The target is a CSD domain-containing protein from Bradyrhizobium.

Target sequence: MNQGRVLNWNPDRFFGFIRNDNEREADVFCHGSALPRGVDELKPGDRVSFDTEISKRTGKMQATNVRVLP

Starting minibinder sequence: QISAEEAIRIANELLIQVKILREDEEDEEQLNAYDHAEDQAKSILKAIKKGKKNKDEAVKENEDKVDKLRKIYRHLSKRVEKKIKEKLKKLQ

Structure prediction before any mutation:
């Protein structure tokens, strides 16, 4: 399980990026389908917890099981 | 709770929407987003087919996926409408 801060969210494209608290990790793509029930978008600065996987298309990290932290 | 028939309709429409939206798209991150949308639609269709004669129960058992599918469908429908409107404006 990872924690991080939302960098940006593009509502028109239904995705954004998360910066991992671990500085050694790359920024993480987050599609809106990875968001929890009742959450349609993230806001810059939101604190989140998340798991990661590698995108088959981009070869880069992407988020799964995202939750917004209090 | 939506019916299995409605869930199937939404999933199939979403697959058509993805085809439309991929056309002329060059941004790899946006294409990755369309891959996620397609995966959600295919996952739901597969789950409902597995339910055989109890398709409405299959929808109920996959409520989280169905909710995500409906969110994606609403969002992509807006993008398709915008893309079509912009293409029509260029013809005028």
């Amino acid at each position: 399980m990872n924690q991080g801060r939302v960098l940006n969210w593009n509502p028109d494209r239904f995705f954004g990026f998360i910066r991992n608290d671990n500085e050694r990790e790359a920024d993480v793509f987050c599609h809106g389908s990875a968001l929890p029930r009742g959450v349609d978008e993230l806001k810059p600065g939101d604190r989140v917890s998340f798991d990661t996987e590698i995108s088959k298309r981009t070869g880069k990290m992407q988020a799964t099981n995202v939750r917004v932290l209090p | 709770q939506i019916s299995a028939e409605e869930a199937i309709r939404i999933a199939n429409e979403l697959l058509i929407q993805v085809k439309i939206l991929r056309e002329d798209e060059e941004d790899e991150e946006q294409l990755n987003a369309y891959d996620h949308a397609e995966d959600q639609a295919k996952s739901i269709l597969k789950a409902i087919k597995k339910g055989k004669k109890n398709k409405d129960e299959a929808v109920k058992e996959n409520e989280d996926k169905v909710d995500k599918l409906r969110k994606i469908y609403r969002h992509l429908s807006k993008r398709v409408e915008k893309k079509i409107k912009e293409k029509l404006k260029k013809l005028q």

Every structure and change in binding described here is computed, not measured.

What happens with D35W/R79P, in the binder's second and third helices? Predicted binding is far weaker. D35 had a salt bridge to target R57 and R79 a hydrogen bond to the backbone of target D12, but this candidate cannot be placed reliably. Losing the charge pair could be responsible, as could putting proline in a helix.

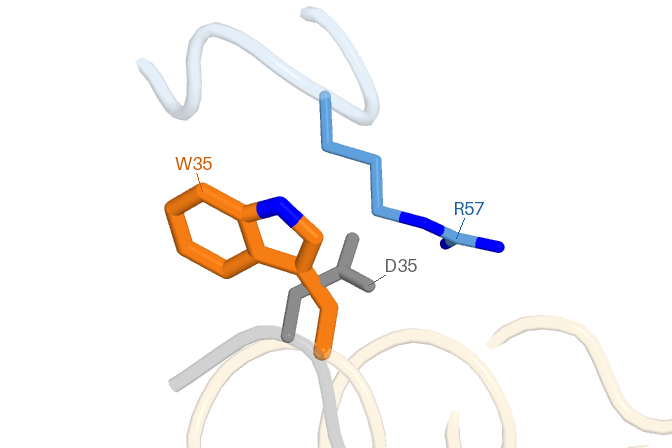
D35W beside target R57, with the old side chain gray, the new one orange and the target's residues blue. In every panel, a dashed line is a polar contact in that particular model; the text counts only contacts that most of the models share.

How does D27E, in a binder loop, fare? The modelled interface deteriorates sharply. D27 forms a salt bridge with target R13, whereas the glutamate version has no dependable bound structure. Since the charge is unchanged, side-chain length probably matters here.

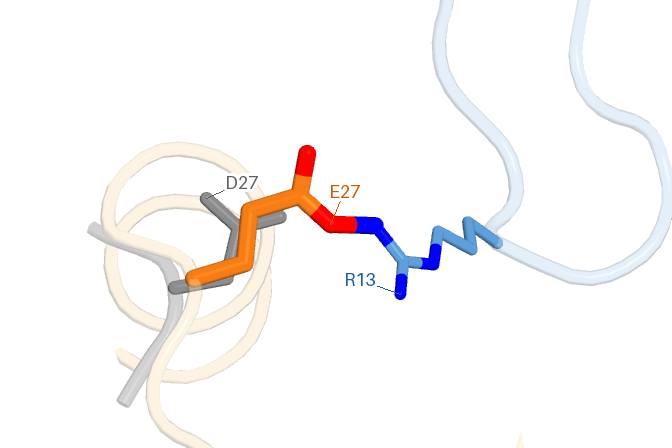
D27E next to target R13.

What does Q30I/A33G do in the second helix? Predicted affinity decreases greatly. I30 lies against target R13 and F15 but lacks glutamine's hydrogen bond to R13, and binder D27 loses its salt bridge too. G33 gives up alanine's contact with target F15, while its backbone bonds to target H31. Poorer anchoring of R13 or glycine's helix-loosening tendency could explain this.

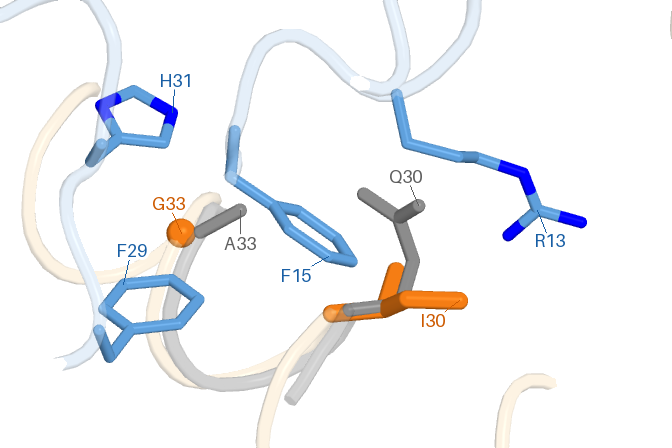
Q30I/A33G with target R13, F15, F29 and H31.

And N32D/A33F, in the same helix? The pair is predicted to be very damaging, leaving the binder's placement uncertain. N32 had hydrogen bonds to target S55 and Q62, and A33 rested on target F15. The new charge, the new bulk or both may be at fault.

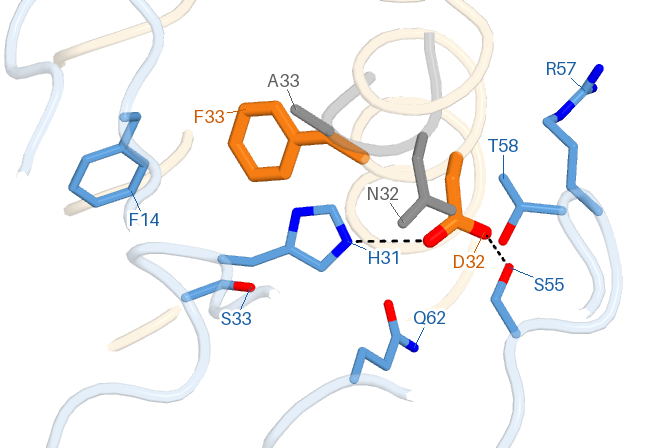
N32D/A33F amid target residues including F14, H31, S55 and Q62.

What comes of adding a hydroxyl to the second helix with A37S? Predicted binding is weaker. Alanine only grazes target H31, while serine hydrogen-bonds to it. Despite this and other gains, binder E28 and L31 let go of target R57, and binder N32 loses its bond to target S55. Those losses apparently count for more.

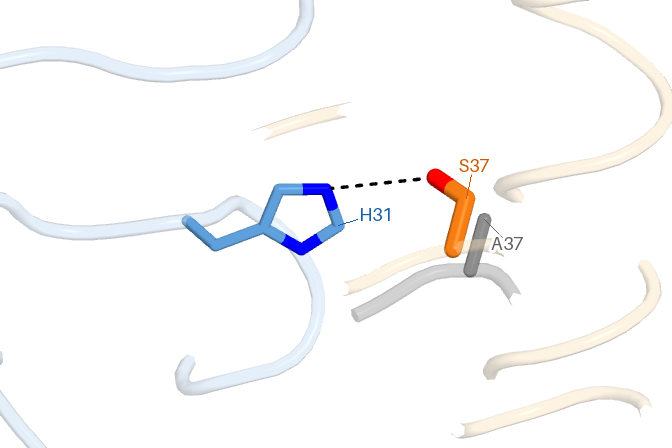
A37S alongside target H31.

Where does L31E, also in the second helix, take the design? The modelled interface deteriorates markedly. Leucine lies against target R57, but glutamate finds no lasting partner despite its complementary charge. Binder E28 also switches its salt bridge from target R57 to target K60. This position seems better served by nonpolar packing on the arginine.

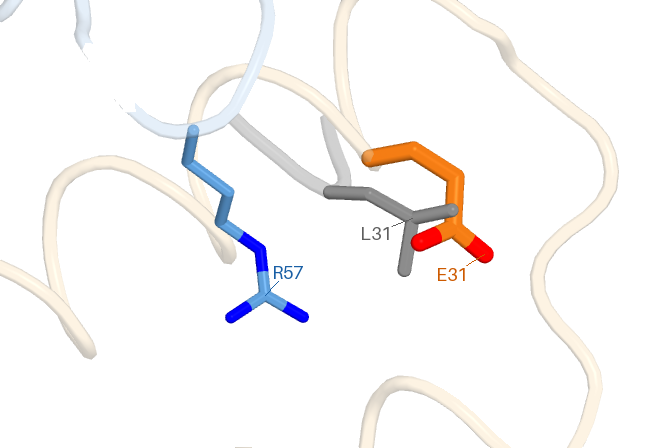
L31E near target R57.

What does N32D do alone? Predicted affinity decreases steeply, and no trustworthy complex emerges. Asparagine sits against target F29 and T58 while hydrogen-bonding to target S55 and Q62. Aspartate has nearly the same shape, but it is charged and its side chain cannot donate hydrogen bonds, which suggests that this site needs the neutral amide.

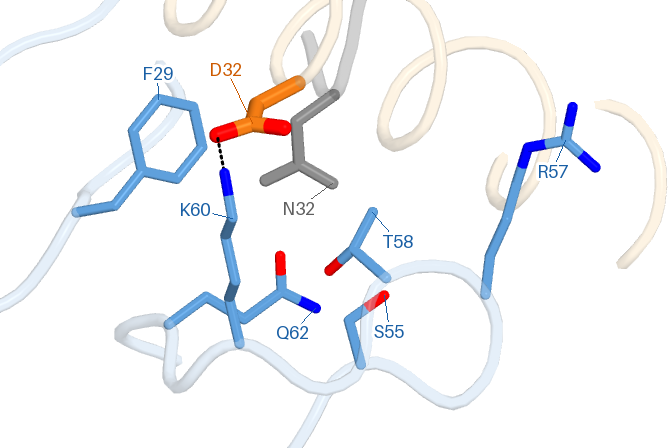
N32D with target F29, S55, R57, T58, K60 and Q62.

What if a third-helix edit joins it, giving N32D/H75L? Predicted binding is again far weaker, with no reliable structure to inspect. H75 had rested on target F14. Because N32D alone causes a large drop, we learn little about the leucine.

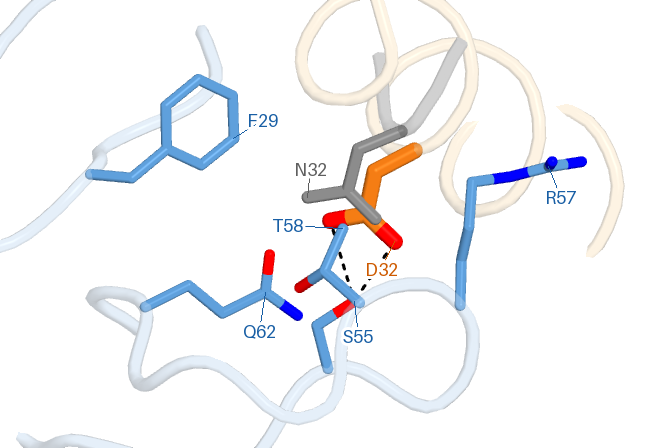
The N32D edit of this pair, with target F29, S55, R57, T58 and Q62.

How about R79K, in the third helix? It is predicted to be tolerated, with no real gain, so the starting design remains the current lead. Arginine hydrogen-bonds to the backbone of target D12, but sits near the like-charged target R13. Lysine keeps the charge and merely brushes D12, so that hydrogen bond appears dispensable.

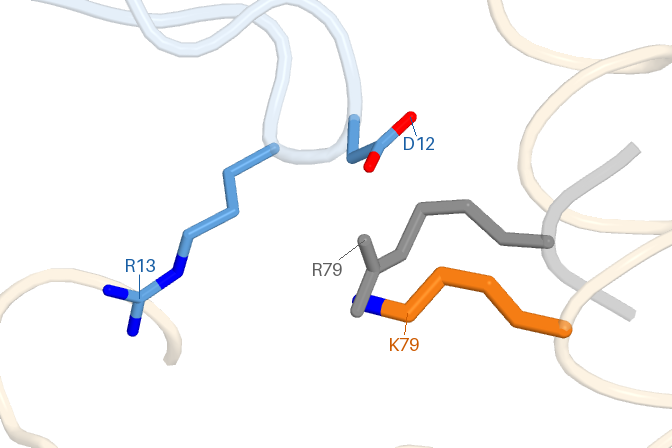
R79K beside target D12 and R13.

What follows from shortening a second-helix acid with E29D? The modelled interface improves, and this candidate becomes the current lead. Glutamate touches target F15 and F17, while aspartate touches target F15 and F29. The shorter chain may fit this aromatic patch more comfortably, though the contacts give no clear explanation.

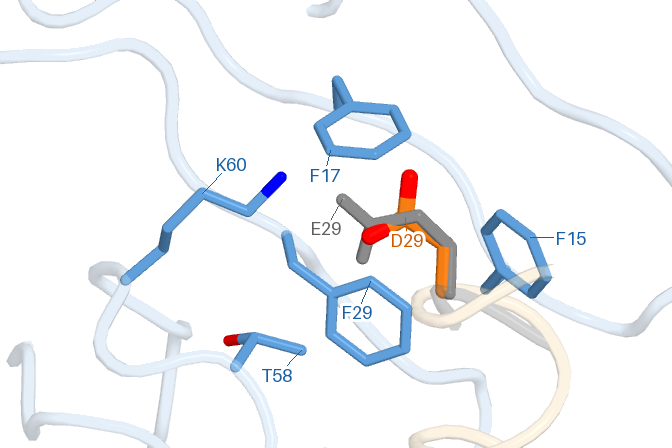
E29D with target F15, F17, F29, T58 and K60.

With D29 in place, what does H36N do further along that helix? Predicted affinity increases, and the edit is carried forward. Asparagine keeps histidine's contact with target H31 and its hydrogen bond to target Q62, while dropping the contact with target F29. The backbone of binder A33 now bonds to H31, perhaps because the smaller amide lets the helix settle.

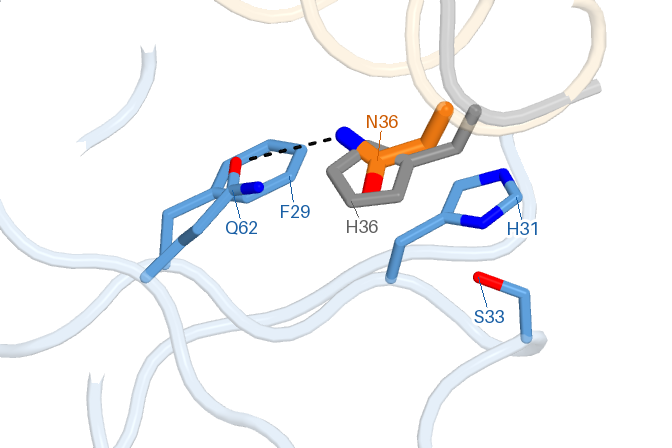
H36N among target F29, H31, S33 and Q62.

Back in the loop, what is the effect of D27W? Predicted binding is much weaker, and the bound arrangement is unresolved. Tryptophan cannot replace aspartate's salt bridge to target R13. Taken with D27E, this points to a need for both negative charge and short reach.

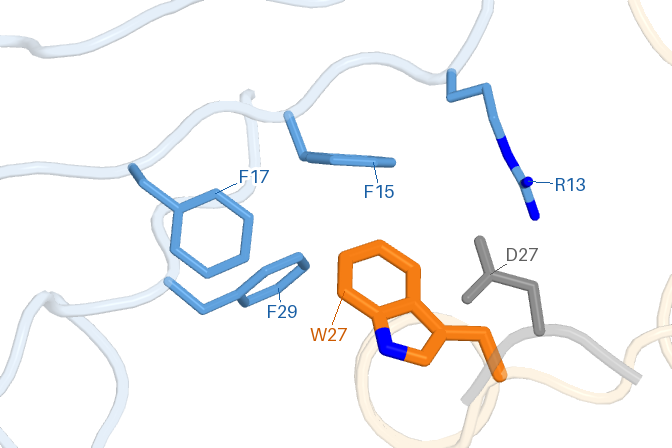
D27W with target R13, F15, F17 and F29.

How does the second helix respond to A33H? The edit is predicted to be highly damaging. Alanine touches target F15 and bonds to target H31 through its backbone, while histidine reaches both of those plus target R13 and F14. Meanwhile, binder L31 leaves target R57, and binder N32 leaves target S55 and T58. The larger ring probably makes its contacts by displacing more valuable ones.

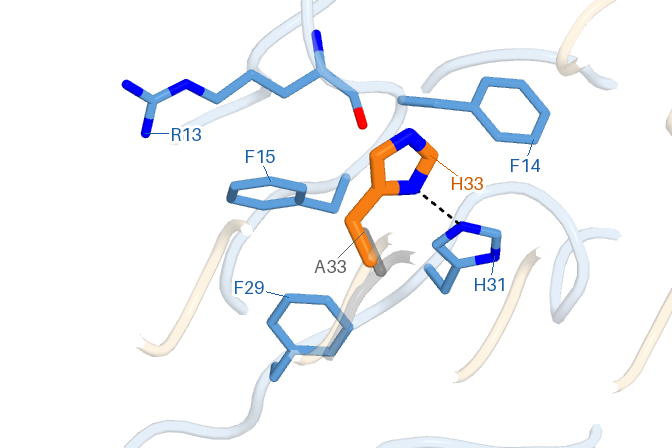
A33H amid target R13, F14, F15, F29 and H31.

What about I72T/R79Q, both in the third helix? Predicted binding is stronger, and both edits join the current lead. T72 keeps isoleucine's contact with target F14 but not with target H31. Q79 retains the hydrogen bond to the backbone of target D12 without putting a positive charge beside target R13. Elsewhere, binder D67 gains a salt bridge to target R37. Relief of repulsion would fit the unchanged result with lysine at 79, but neither edit is tested alone, so neither can claim the credit.

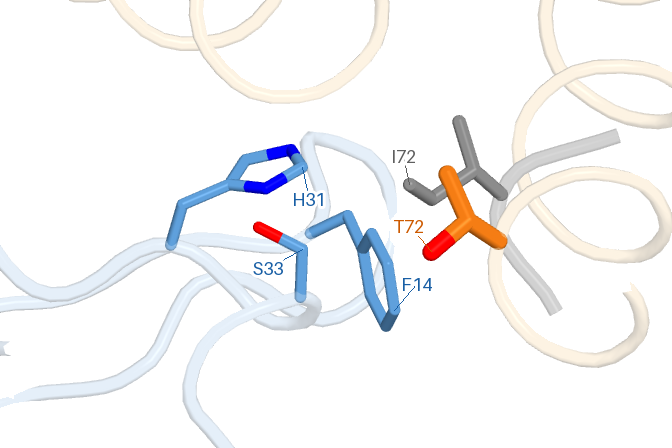
The I72T edit of this pair, with target F14, H31 and S33.

What does an aromatic ring bring to the second helix in Q30Y? Predicted affinity decreases. Like isoleucine earlier, tyrosine lies against target R13 and F15 without glutamine's hydrogen bond to R13. Binder Y34 picks up a bond to that arginine, but binder E28 and L31 lose target R57, and binder N32 loses target S55. The added packing seems a poor exchange.

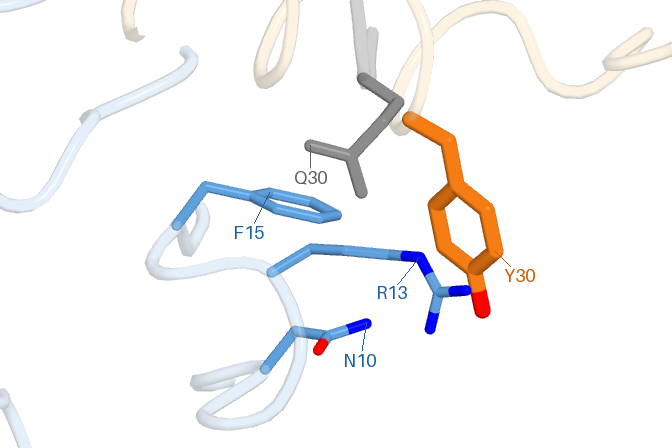
Q30Y near target N10, R13 and F15.

How does K50L/E86R, spanning the second and third helices, compare? The modelled interface is about as good as before, and the current lead stands. Neither position has a persistent target contact before or after, which probably explains the indifference.

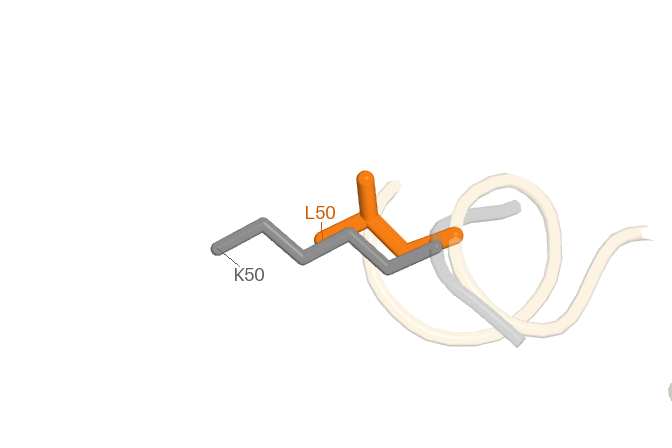
The K50L edit of this pair, with no target residue close enough to show.

And K71R, in the third helix? Predicted affinity is essentially unchanged, so lysine stays. It already touches target F14 and D40 and hydrogen-bonds to the target backbone at L35, P36 and V39. Arginine adds packing on L35 and a bond to the backbone of target G32, while binder E28 loses its salt bridge to target R57. The gains and the loss may cancel.

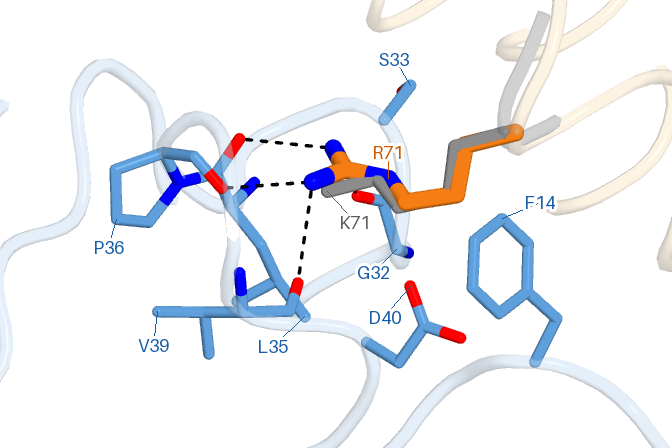
K71R with target residues including F14, G32, L35, P36, V39 and D40.

The best design overall carries E29D/H36N/I72T/R79Q, and its predicted binding is far stronger than that of the start, with a confidently modelled interface.

Final sequence: QISAEEAIRIANELLIQVKILREDEEDEDQLNAYDNAEDQAKSILKAIKKGKKNKDEAVKENEDKVDKLRKTYRHLSKQVEKKIKEKLKKLQ

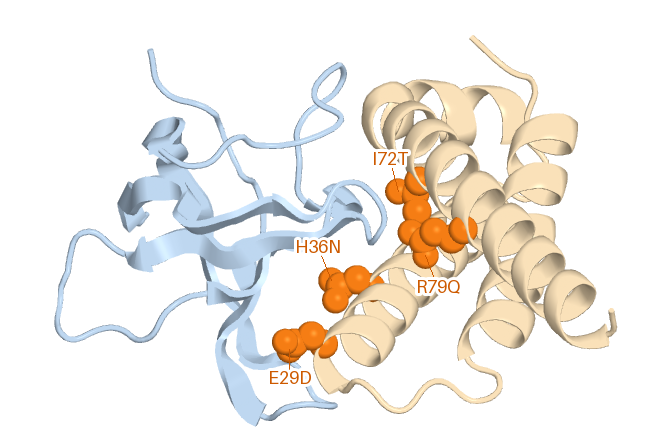
The whole final complex, with the target pale blue, the binder pale orange and the side chains changed by E29D/H36N/I72T/R79Q as orange spheres.

So what does this target want from a binder? In the loop and second helix, the predictions favor closely fitted side chains. Target R13 is best met by a short acid at binder position 27 and a hydrogen-bonding glutamine at 30, and target F15 by aspartate at 29 and a small alanine at 33. Neutral asparagines suit position 32, facing target S55 and Q62, and position 36, facing target H31 and Q62. Target R57 takes leucine at 31, flanked by acids at 28 and 35.

In the third helix, the favored design sets binder E63, D64 and D67 against target R37, and binder R74 and H75 against target D40, though these are not tested individually. Either lysine or arginine at 71 can reach the target's loop backbone. Threonine at 72 and a neutral glutamine at 79 are favored as a pair.

The predictions argue against larger side chains at 27 or 33, acids at 31 or 32, serine at 37, and trading the amide at 30 for packing. Above all, they favor preserving the contacts of binder D27, L31 and N32 over collecting new ones nearby.